Nanobody mutations against a RES domain-containing protein

The target is a RES domain-containing protein from Alphaproteobacteria: MAKVWDEISGRFYRVLFEADRSVVLDGAKSPEGRFHHDGQPALYLSPSAEWAARAIDVYRRAGDPPRSTVPLKVDRAKIVDLRKASHCAALSINAEDAAIPWRPQRSRGDRADSWKLAEVVRASDADGMIYTARSARERWHLVLFRWNGSGGPTVAVTDLPAID

The starting nanobody, numbered sequentially along its chain like the target: QVQLVESGGGLVQSGDSLRLSCTASGRSLSDLEMGWYRQAPGKRRELVADIFNDGNTEYADSVKGRFTISRDNTKDTVYLQMNSLKPEDTAVYYCNAESELDPDAYWGKGTQVTVSS

This is the structural model for those sequences.
């Protein structure tokens, strides 16, 4: 019987504006993202401080508010790993749907294929999923759909130094 | 500091062409999904054109056949060639990159395109 998820604990990094650091555990503020819409909770995390720093470099503009990369400890997250065919098969999902550009679909008024994939994972016993960057398969990230509630994974700010 | 800067907007007449540029200083754009967006007065910001690191492109239906997005990695610049402009193309145009990690976007000043009839 194919496993649906792996249990993951470890250190992860969230990038956010410095002004929002006090609410680092609230998740994404935008109403829509790659794997969330309409107020659905989503916490996007990187396993690598270097990959997190790379992700902010593309946003810098004149007048940009400062950002922080905040280290977090994740404990006992049940994770569908989209890199693993067995996890995808167990949920009848196509991992390539996570890579279909969601912004063009939304511009046309369509539901994003990455949202449909995320809805299957949200409806399962898993707390989130691992996905890869569309531009570089060696980079992977974690998105949590639930945390710090009853029965879910815990996420806490660690005392490790943040990367600016 | 690294900055994305839009340029090339202006006032033109219906049927004219313009080319917008989105240039990064201090970093490569070659591995990024880059997009052009626009926001007309009183309307939501919408994606106009998108280009991926493999060179594939996507367009809003309203601009297909008239607009072309392209990338010159030697100049760290993404272009939007806008042909057969219409008054409804009037908007502030923005370029931006999708972050592989952070879904929240910061939008700069953009560049104004005004198309008179």
């Amino acid at each position: 019987m194919a496993k649906v998820w792996d249990e993951i604990s470890g250190r992860f990094y969230r990038v956010l504006f410095e002004a929002d650091r006090s609410v680092v555990l609230d998740g994404a503020k935008s109403p829509e993202g790659r794997f969330h819409h309409d107020g659905q909770p989503a916490l996007y995390l990187s396993p690598s401080a270097e990959w997190a720093a790379r992700a902010i470099d593309v946003y810098r503009r004149a007048g940009d508010p400062p950002r922080s990369t905040v280290p977090l400890k994740v404990d006992r997250a049940k994770i569908v790993d989209l890199r693993k065919a067995s996890h995808c098969a167990a949920l009848s999902i196509n991992a390539e749907d996570a890579a279909i550009p969601w912004r063009p679909q939304r511009s046309r008024g369509d539901r994003a294929d990455s949202w449909k994939l995320a809805e299957v994972v949200r409806a399962s016993d898993a707390d989130g999923m691992i996905y890869t960057a569309r531009s570089a398969r060696e980079r992977w990230h974690l998105v949590l759909f639930r945390w710090n509630g009853s029965g879910g994974p815990t996420v806490a700010v660690t005392d490790l130094p943040a990367i600016d | 500091q690294v900055q994305l800067v839009e340029s090339g907007g202006g006032l033109v007449q219906s049927g004219d062409s313009l080319r917008l540029s989105c240039t990064a200083s201090g970093r490569s754009l070659s591995d990024l999904e880059m997009g052009w967006y626009r926001q007309a007065p009183g309307k939501r910001r919408e994606l106009v054109a998108d280009i991926f690191n493999d060179g594939n492109t996507e367009y809003a239906d309203s601009v297909k056949g008239r607009f072309t997005i392209s990338r010159d990695n030697t100049k760290d610049t993404v272009y939007l060639q806008m042909n057969s402009l219409k008054p409804e193309d009037t908007a502030v145009y923005y370029c931006n990159a999708e972050s592989e990690l952070d879904p929240d976007a910061y939008w700069g000043k953009g560049t104004q395109v005004t198309v008179s009839s």

All structures and binding effects here are computed, not measured.

1. What does S99->D, in the binder's CDR3, do to the starting design, our first reference? Prediction: The variant ranks far worse. S99 rests against target Y59 and hydrogen-bonds to it through the backbone, whereas the aspartate variant cannot be placed reliably on the target. A charged group is probably hard to accommodate beside that aromatic ring.

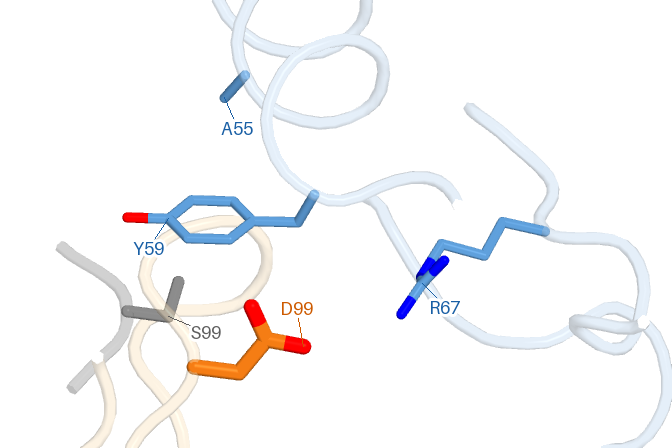
S99->D near target A55, Y59 and R67, with the old side chain in gray, the new one in orange and target residues in blue. Throughout, dashed lines are the polar contacts of just the one model drawn; some don't hold up in repeat predictions, and the text doesn't count them.

2. How does the binder fare with N53->I in CDR2 and P103->G in CDR3? Prediction: It is much less likely to bind, by the model. N53 hydrogen-bonds to the backbone of target S135, and P103 lies against target H36 and Y44. Isoleucine has no polar side chain and glycine loosens the loop, so either could explain why no dependable complex emerges.

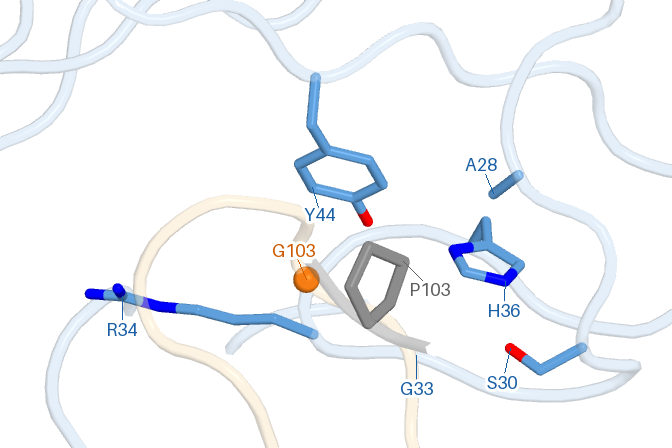
P103->G near target S30, G33, H36 and Y44.

3. What follows from D102->F and Y106->A, both in CDR3? Prediction: The modelled interaction gets far weaker. D102 only grazes target V15 and Y59, but Y106 nestles against target F17, R61 and D64. The variant's position is uncertain, perhaps because one ring is lost, perhaps because the other finds no room.

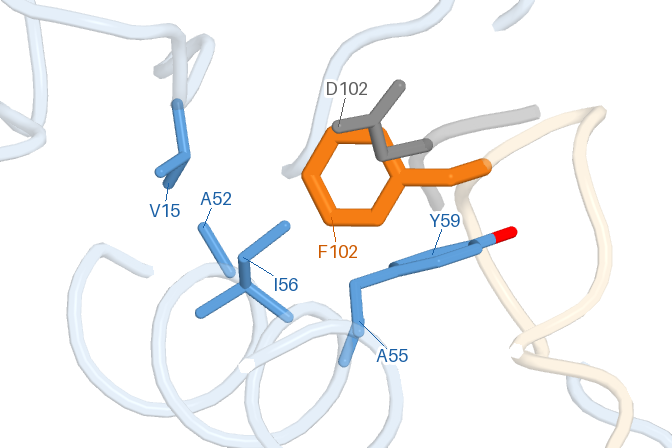
D102->F near target V15, I56 and Y59.

4. What about N53->L alone? Prediction: This variant ranks worse. Leucine is close to asparagine in size but cannot make its hydrogen bond to the backbone of target S135, and the binder has no well-defined placement. Together with variant 2, this suggests that the starting design benefits from a polar group here.

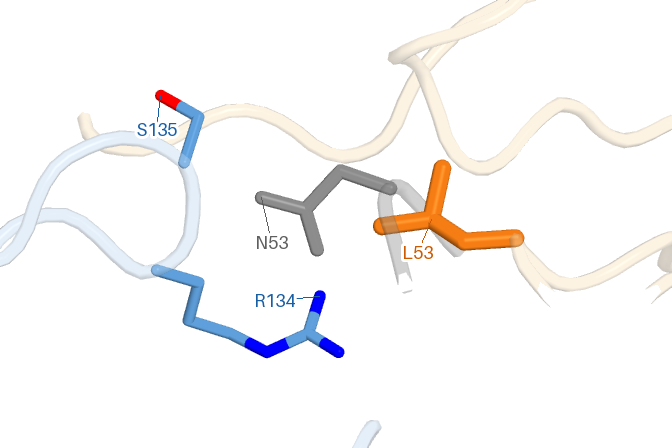
N53->L beside target R134 and S135.

5. What happens with E98->L and P103->V in CDR3? Prediction: Binding becomes far less likely in the model, which settles on no clear arrangement. E98 hydrogen-bonds to target W102, touches target R103 and forms a salt bridge with target R134. Leucine cannot supply those polar bonds, and valine lacks the ring that proline sets against target H36 and Y44. Either loss may matter.

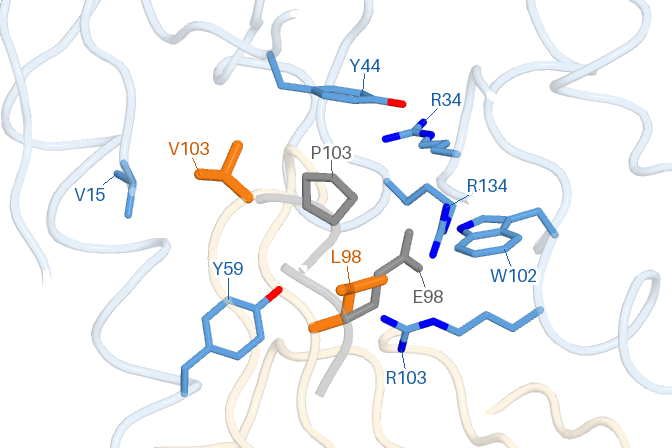
E98->L and P103->V, superposed on the reference pose, near target Y44, W102, R103 and R134.

6. How does E33->H, in CDR1, compare with the reference? Prediction: The modelled interaction gets weaker. E33 forms a salt bridge with target R134, and a mostly neutral histidine cannot replace that charge pairing. This plausibly explains why the variant docks without confidence.

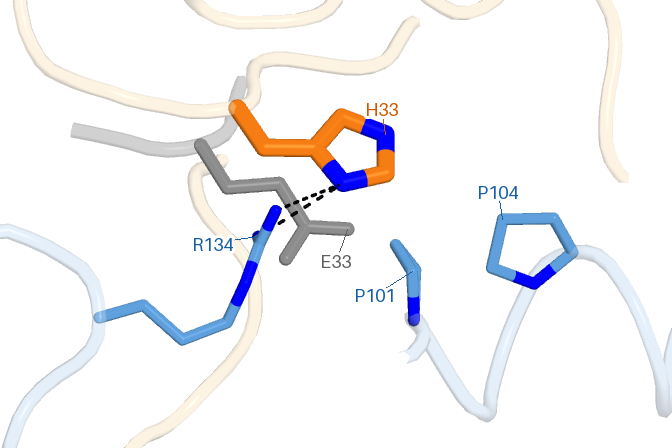
E33->H near target P101, P104 and R134.

7. What is the effect of E98->Y with E100->I in CDR3? Prediction: The pair ranks far worse. Like E98, E100 faces an arginine: it forms a salt bridge with target R139, hydrogen-bonds to target H141 and, through its backbone, to target Y131. Removing both acids from this basic patch probably accounts for the lack of a credible complex.

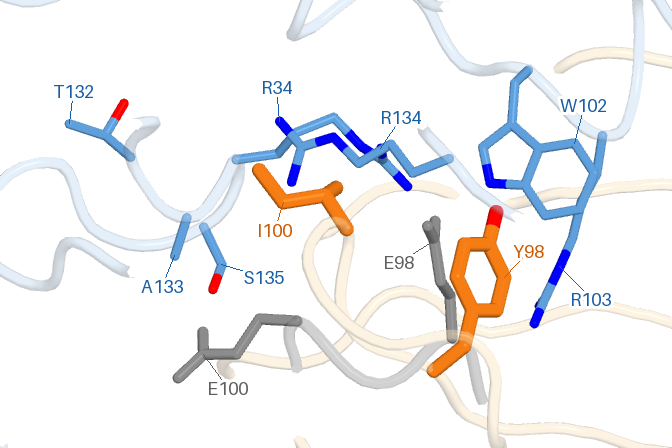
E98->Y and E100->I, superposed on the reference pose, near target W102, R103, A133 and R134.

8. And E100->R with its neighbor L101->W? Prediction: By the model, this variant is far less likely to bind, and its placement is unresolved. Arginine would bring a positive charge toward target R139. Tryptophan may also be too large for the pocket that L101 fills, lined by target Y44, L45, S46, A52, A55 and H141.

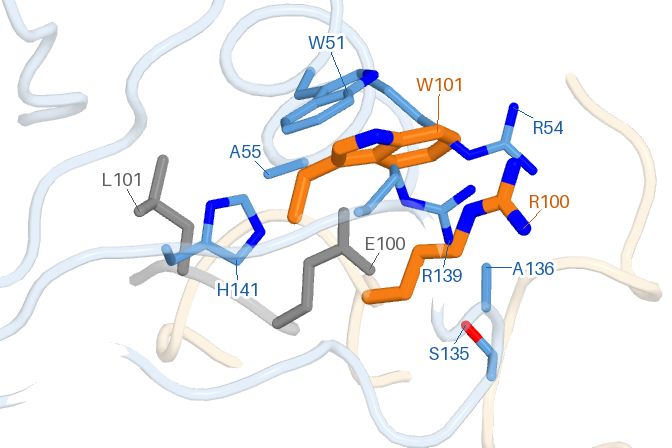
E100->R and L101->W, superposed on the reference pose, near target R54, A55, R139 and H141.

9. What does A105->L do in CDR3? Prediction: The variant ranks better and becomes the reference. Alanine hardly reaches target Y59, while leucine packs against it, a hydrophobic contact that likely explains the gain. The loop also shifts: binder P103 leaves target H36 and Y44 for I56 and Y59, and binder D104 meets target F17.

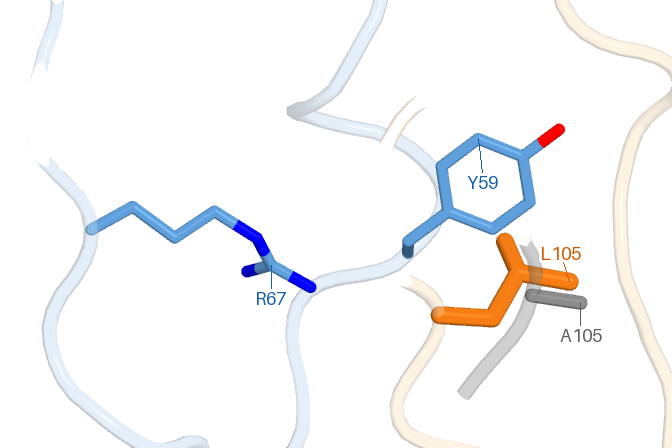
A105->L beside target Y59 and R67.

10. What comes of F52->S and E58->Y in CDR2? Prediction: The modelled interaction gets stronger, and both mutations are carried forward. F52 touches target P101 and P104, while serine makes no lasting contact. Binder Y58 gives up glutamate's salt bridge to target R108, but lies along target P104, S107 and R108 and hydrogen-bonds to S107. That broader contact may outweigh the losses, though neither mutation is tested alone.

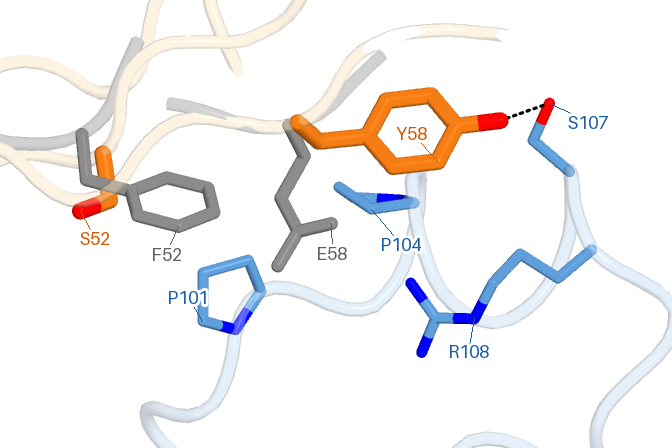
F52->S and E58->Y near target P101, P104, S107 and R108.

11. How does A97->G, at the base of CDR3, turn out? Prediction: The model finds it more likely to bind, so it joins the reference. Alanine touches target V58 and makes a backbone hydrogen bond with target Y59. Glycine instead bonds through its backbone to target R103 and to the backbone of V58, and binder M34 now reaches V58 too. Removing the methyl group seems to allow a closer approach.

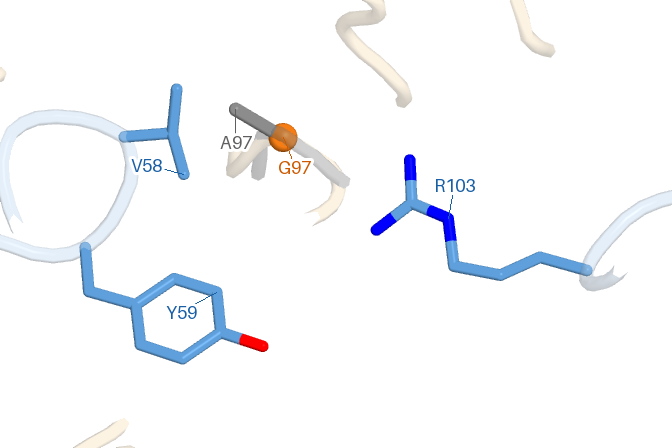
A97->G near target V58, Y59 and R103.

12. What about L32->F in CDR1 with L105->I in CDR3? Prediction: This variant ranks better and is the new reference. L32 touches only target V58, whereas phenylalanine spreads across target R54, A55 and V58, and I105 keeps the contact with target Y59. Binder R27, S28 and L29 also gain contacts with that helix, although binder Y37 loses its hydrogen bond to target R103. Wider helix coverage is a plausible cause, but the two mutations are not separated.

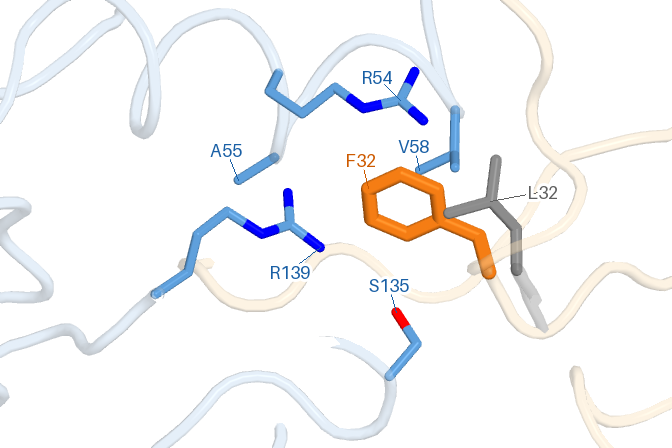
L32->F near target R54, A55 and V58.

13. What happens with E33->P in CDR1 and L101->S in CDR3? Prediction: The modelled interaction gets much weaker. Proline still touches target R134 but loses glutamate's salt bridges to it and to target R103. Serine only brushes the pocket where leucine meets target Y44, A52, A55 and H141, and binder E100 loses its hydrogen bond to H141. Both the missing charge and the underfilled pocket could contribute.

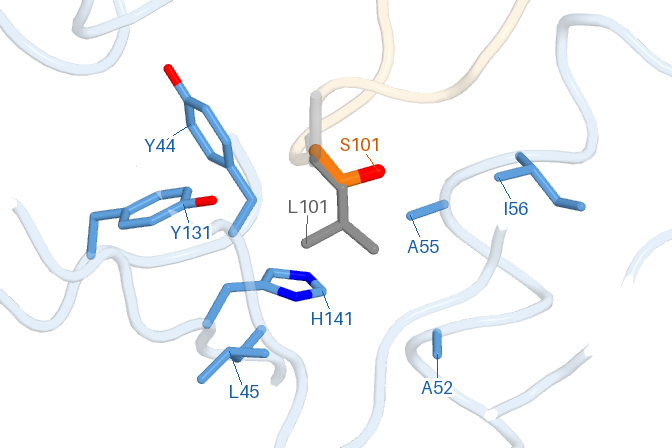
L101->S among target Y44, A52, A55 and H141.

14. How does P103->Q, in CDR3, fare by itself? Prediction: It ranks far worse. In this reference, P103 sits against target S30 and G33, while the glutamine variant has no trustworthy binding position. Glycine and valine here also appear in much poorer variants, so proline's hold on the loop's shape may matter more than any particular contact.

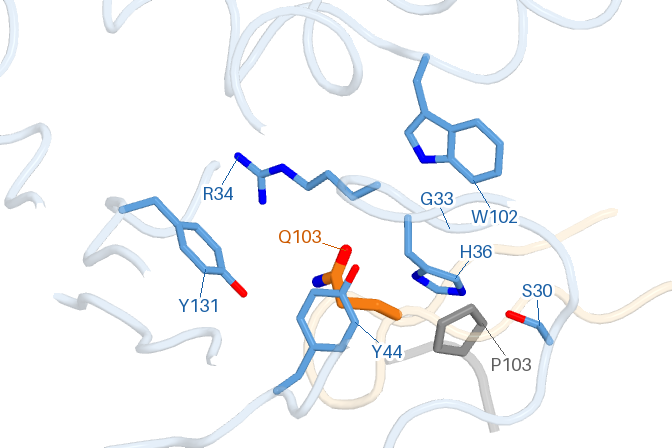
P103->Q near target S30, G33, H36 and Y44.

15. What results from R27->N in CDR1 with G97->A in CDR3? Prediction: The variant is less likely to bind, by the model. Asparagine relieves the like-charge approach of R27 to target R54, but gives up most of that packing. Alanine touches target V58 and Y59, yet glycine's backbone bond to V58 disappears, as does binder M34's contact with it. This agrees with variant 11, although R27->N may share the cost.

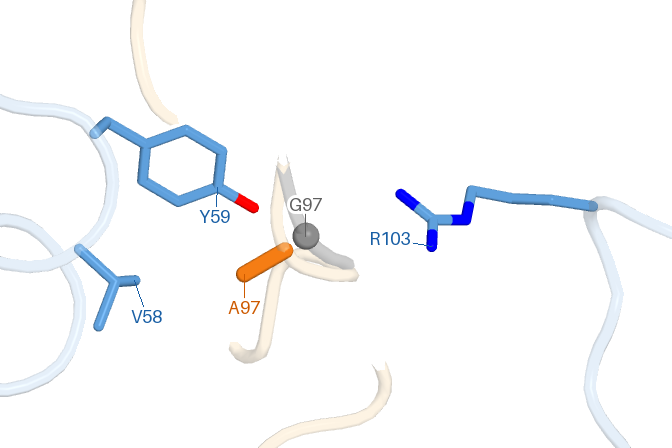
G97->A near target V58, Y59 and R103.

16. What do Y58->E in CDR2 and S99->G in CDR3 do together? Prediction: The modelled interaction weakens. Glutamate regains its salt bridge to target R108 but loses tyrosine's packing along target P104, S107 and R108 and its hydrogen bond to S107. Glycine keeps a backbone bond to target Y59 and adds one to target R134, but lacks serine's packing on Y59 and its bond to the backbone of target A55. Either side chain may be missed.

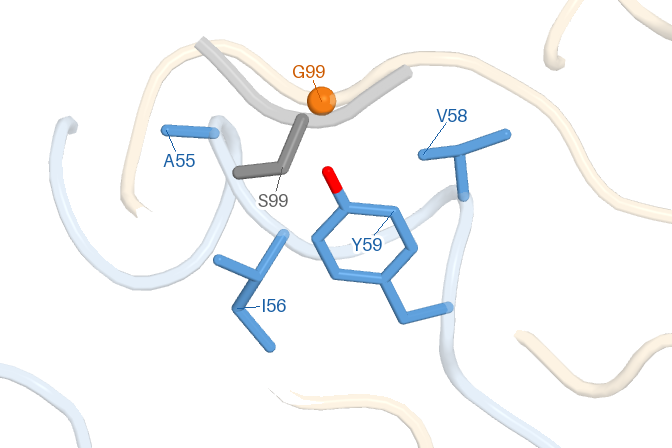
S99->G near target A55, V58 and Y59.

17. What is the effect of E100->T in CDR3? Prediction: The variant ranks far worse, with no convincing placement. Threonine is uncharged and probably too short to reproduce glutamate's links to target R139 and H141. This single mutation, in line with the isoleucine and arginine variants, points to a need for the acid.

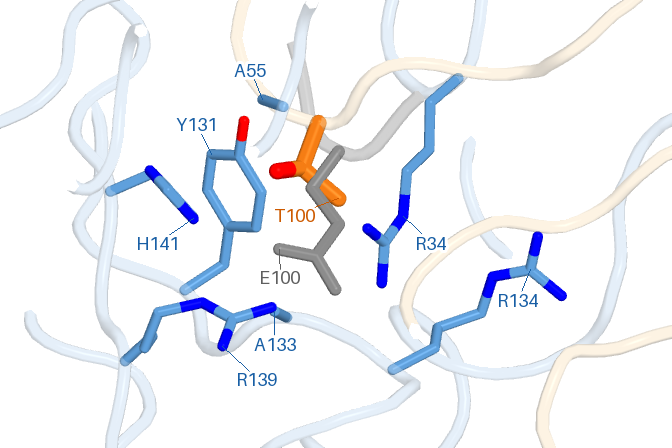
E100->T near target Y131, A133, R139 and H141.

The best design overall is variant 12, which carries L32->F, F52->S, E58->Y, A97->G and A105->I. It ranks far better than the start, and its predicted interface is confident.

Its sequence: QVQLVESGGGLVQSGDSLRLSCTASGRSLSDFEMGWYRQAPGKRRELVADISNDGNTYYADSVKGRFTISRDNTKDTVYLQMNSLKPEDTAVYYCNGESELDPDIYWGKGTQVTVSS

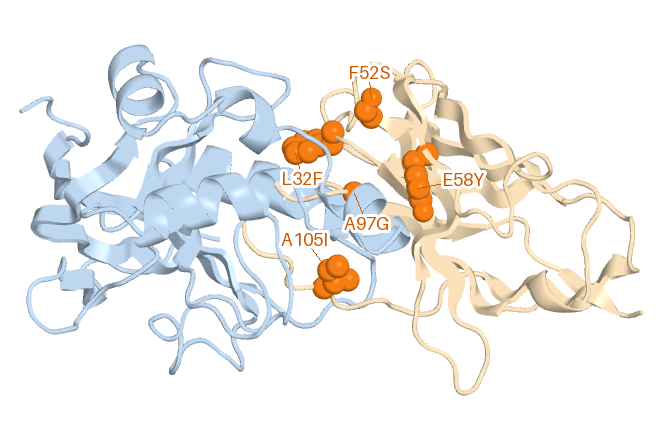
The final complex, with the target in pale blue, the binder in pale orange and side chains that differ from the start as orange spheres.

What does this target want from a binder? The predictions favor acids facing its arginines, with binder E100 at target R139 and H141, and binder E33 and E98 near target R103 and R134. They also favor close coverage of the target helix from R54 to Y59: glycine at binder position 97, serine at 99, a branched hydrophobic side chain at 105 and probably phenylalanine at 32. Binder L101 suits the pocket by target Y44, A52 and A55, and P103 appears to shape the loop. On evidence from paired mutations, binder Y58 suits target P104, S107 and R108, and binder Y106 suits target F17.

The predictions argue against removing those acids, placing aspartate at binder position 99 or replacing P103. They also disfavor a hydrophobic residue at 53 in the starting design and, less certainly, a much larger or smaller side chain at 101.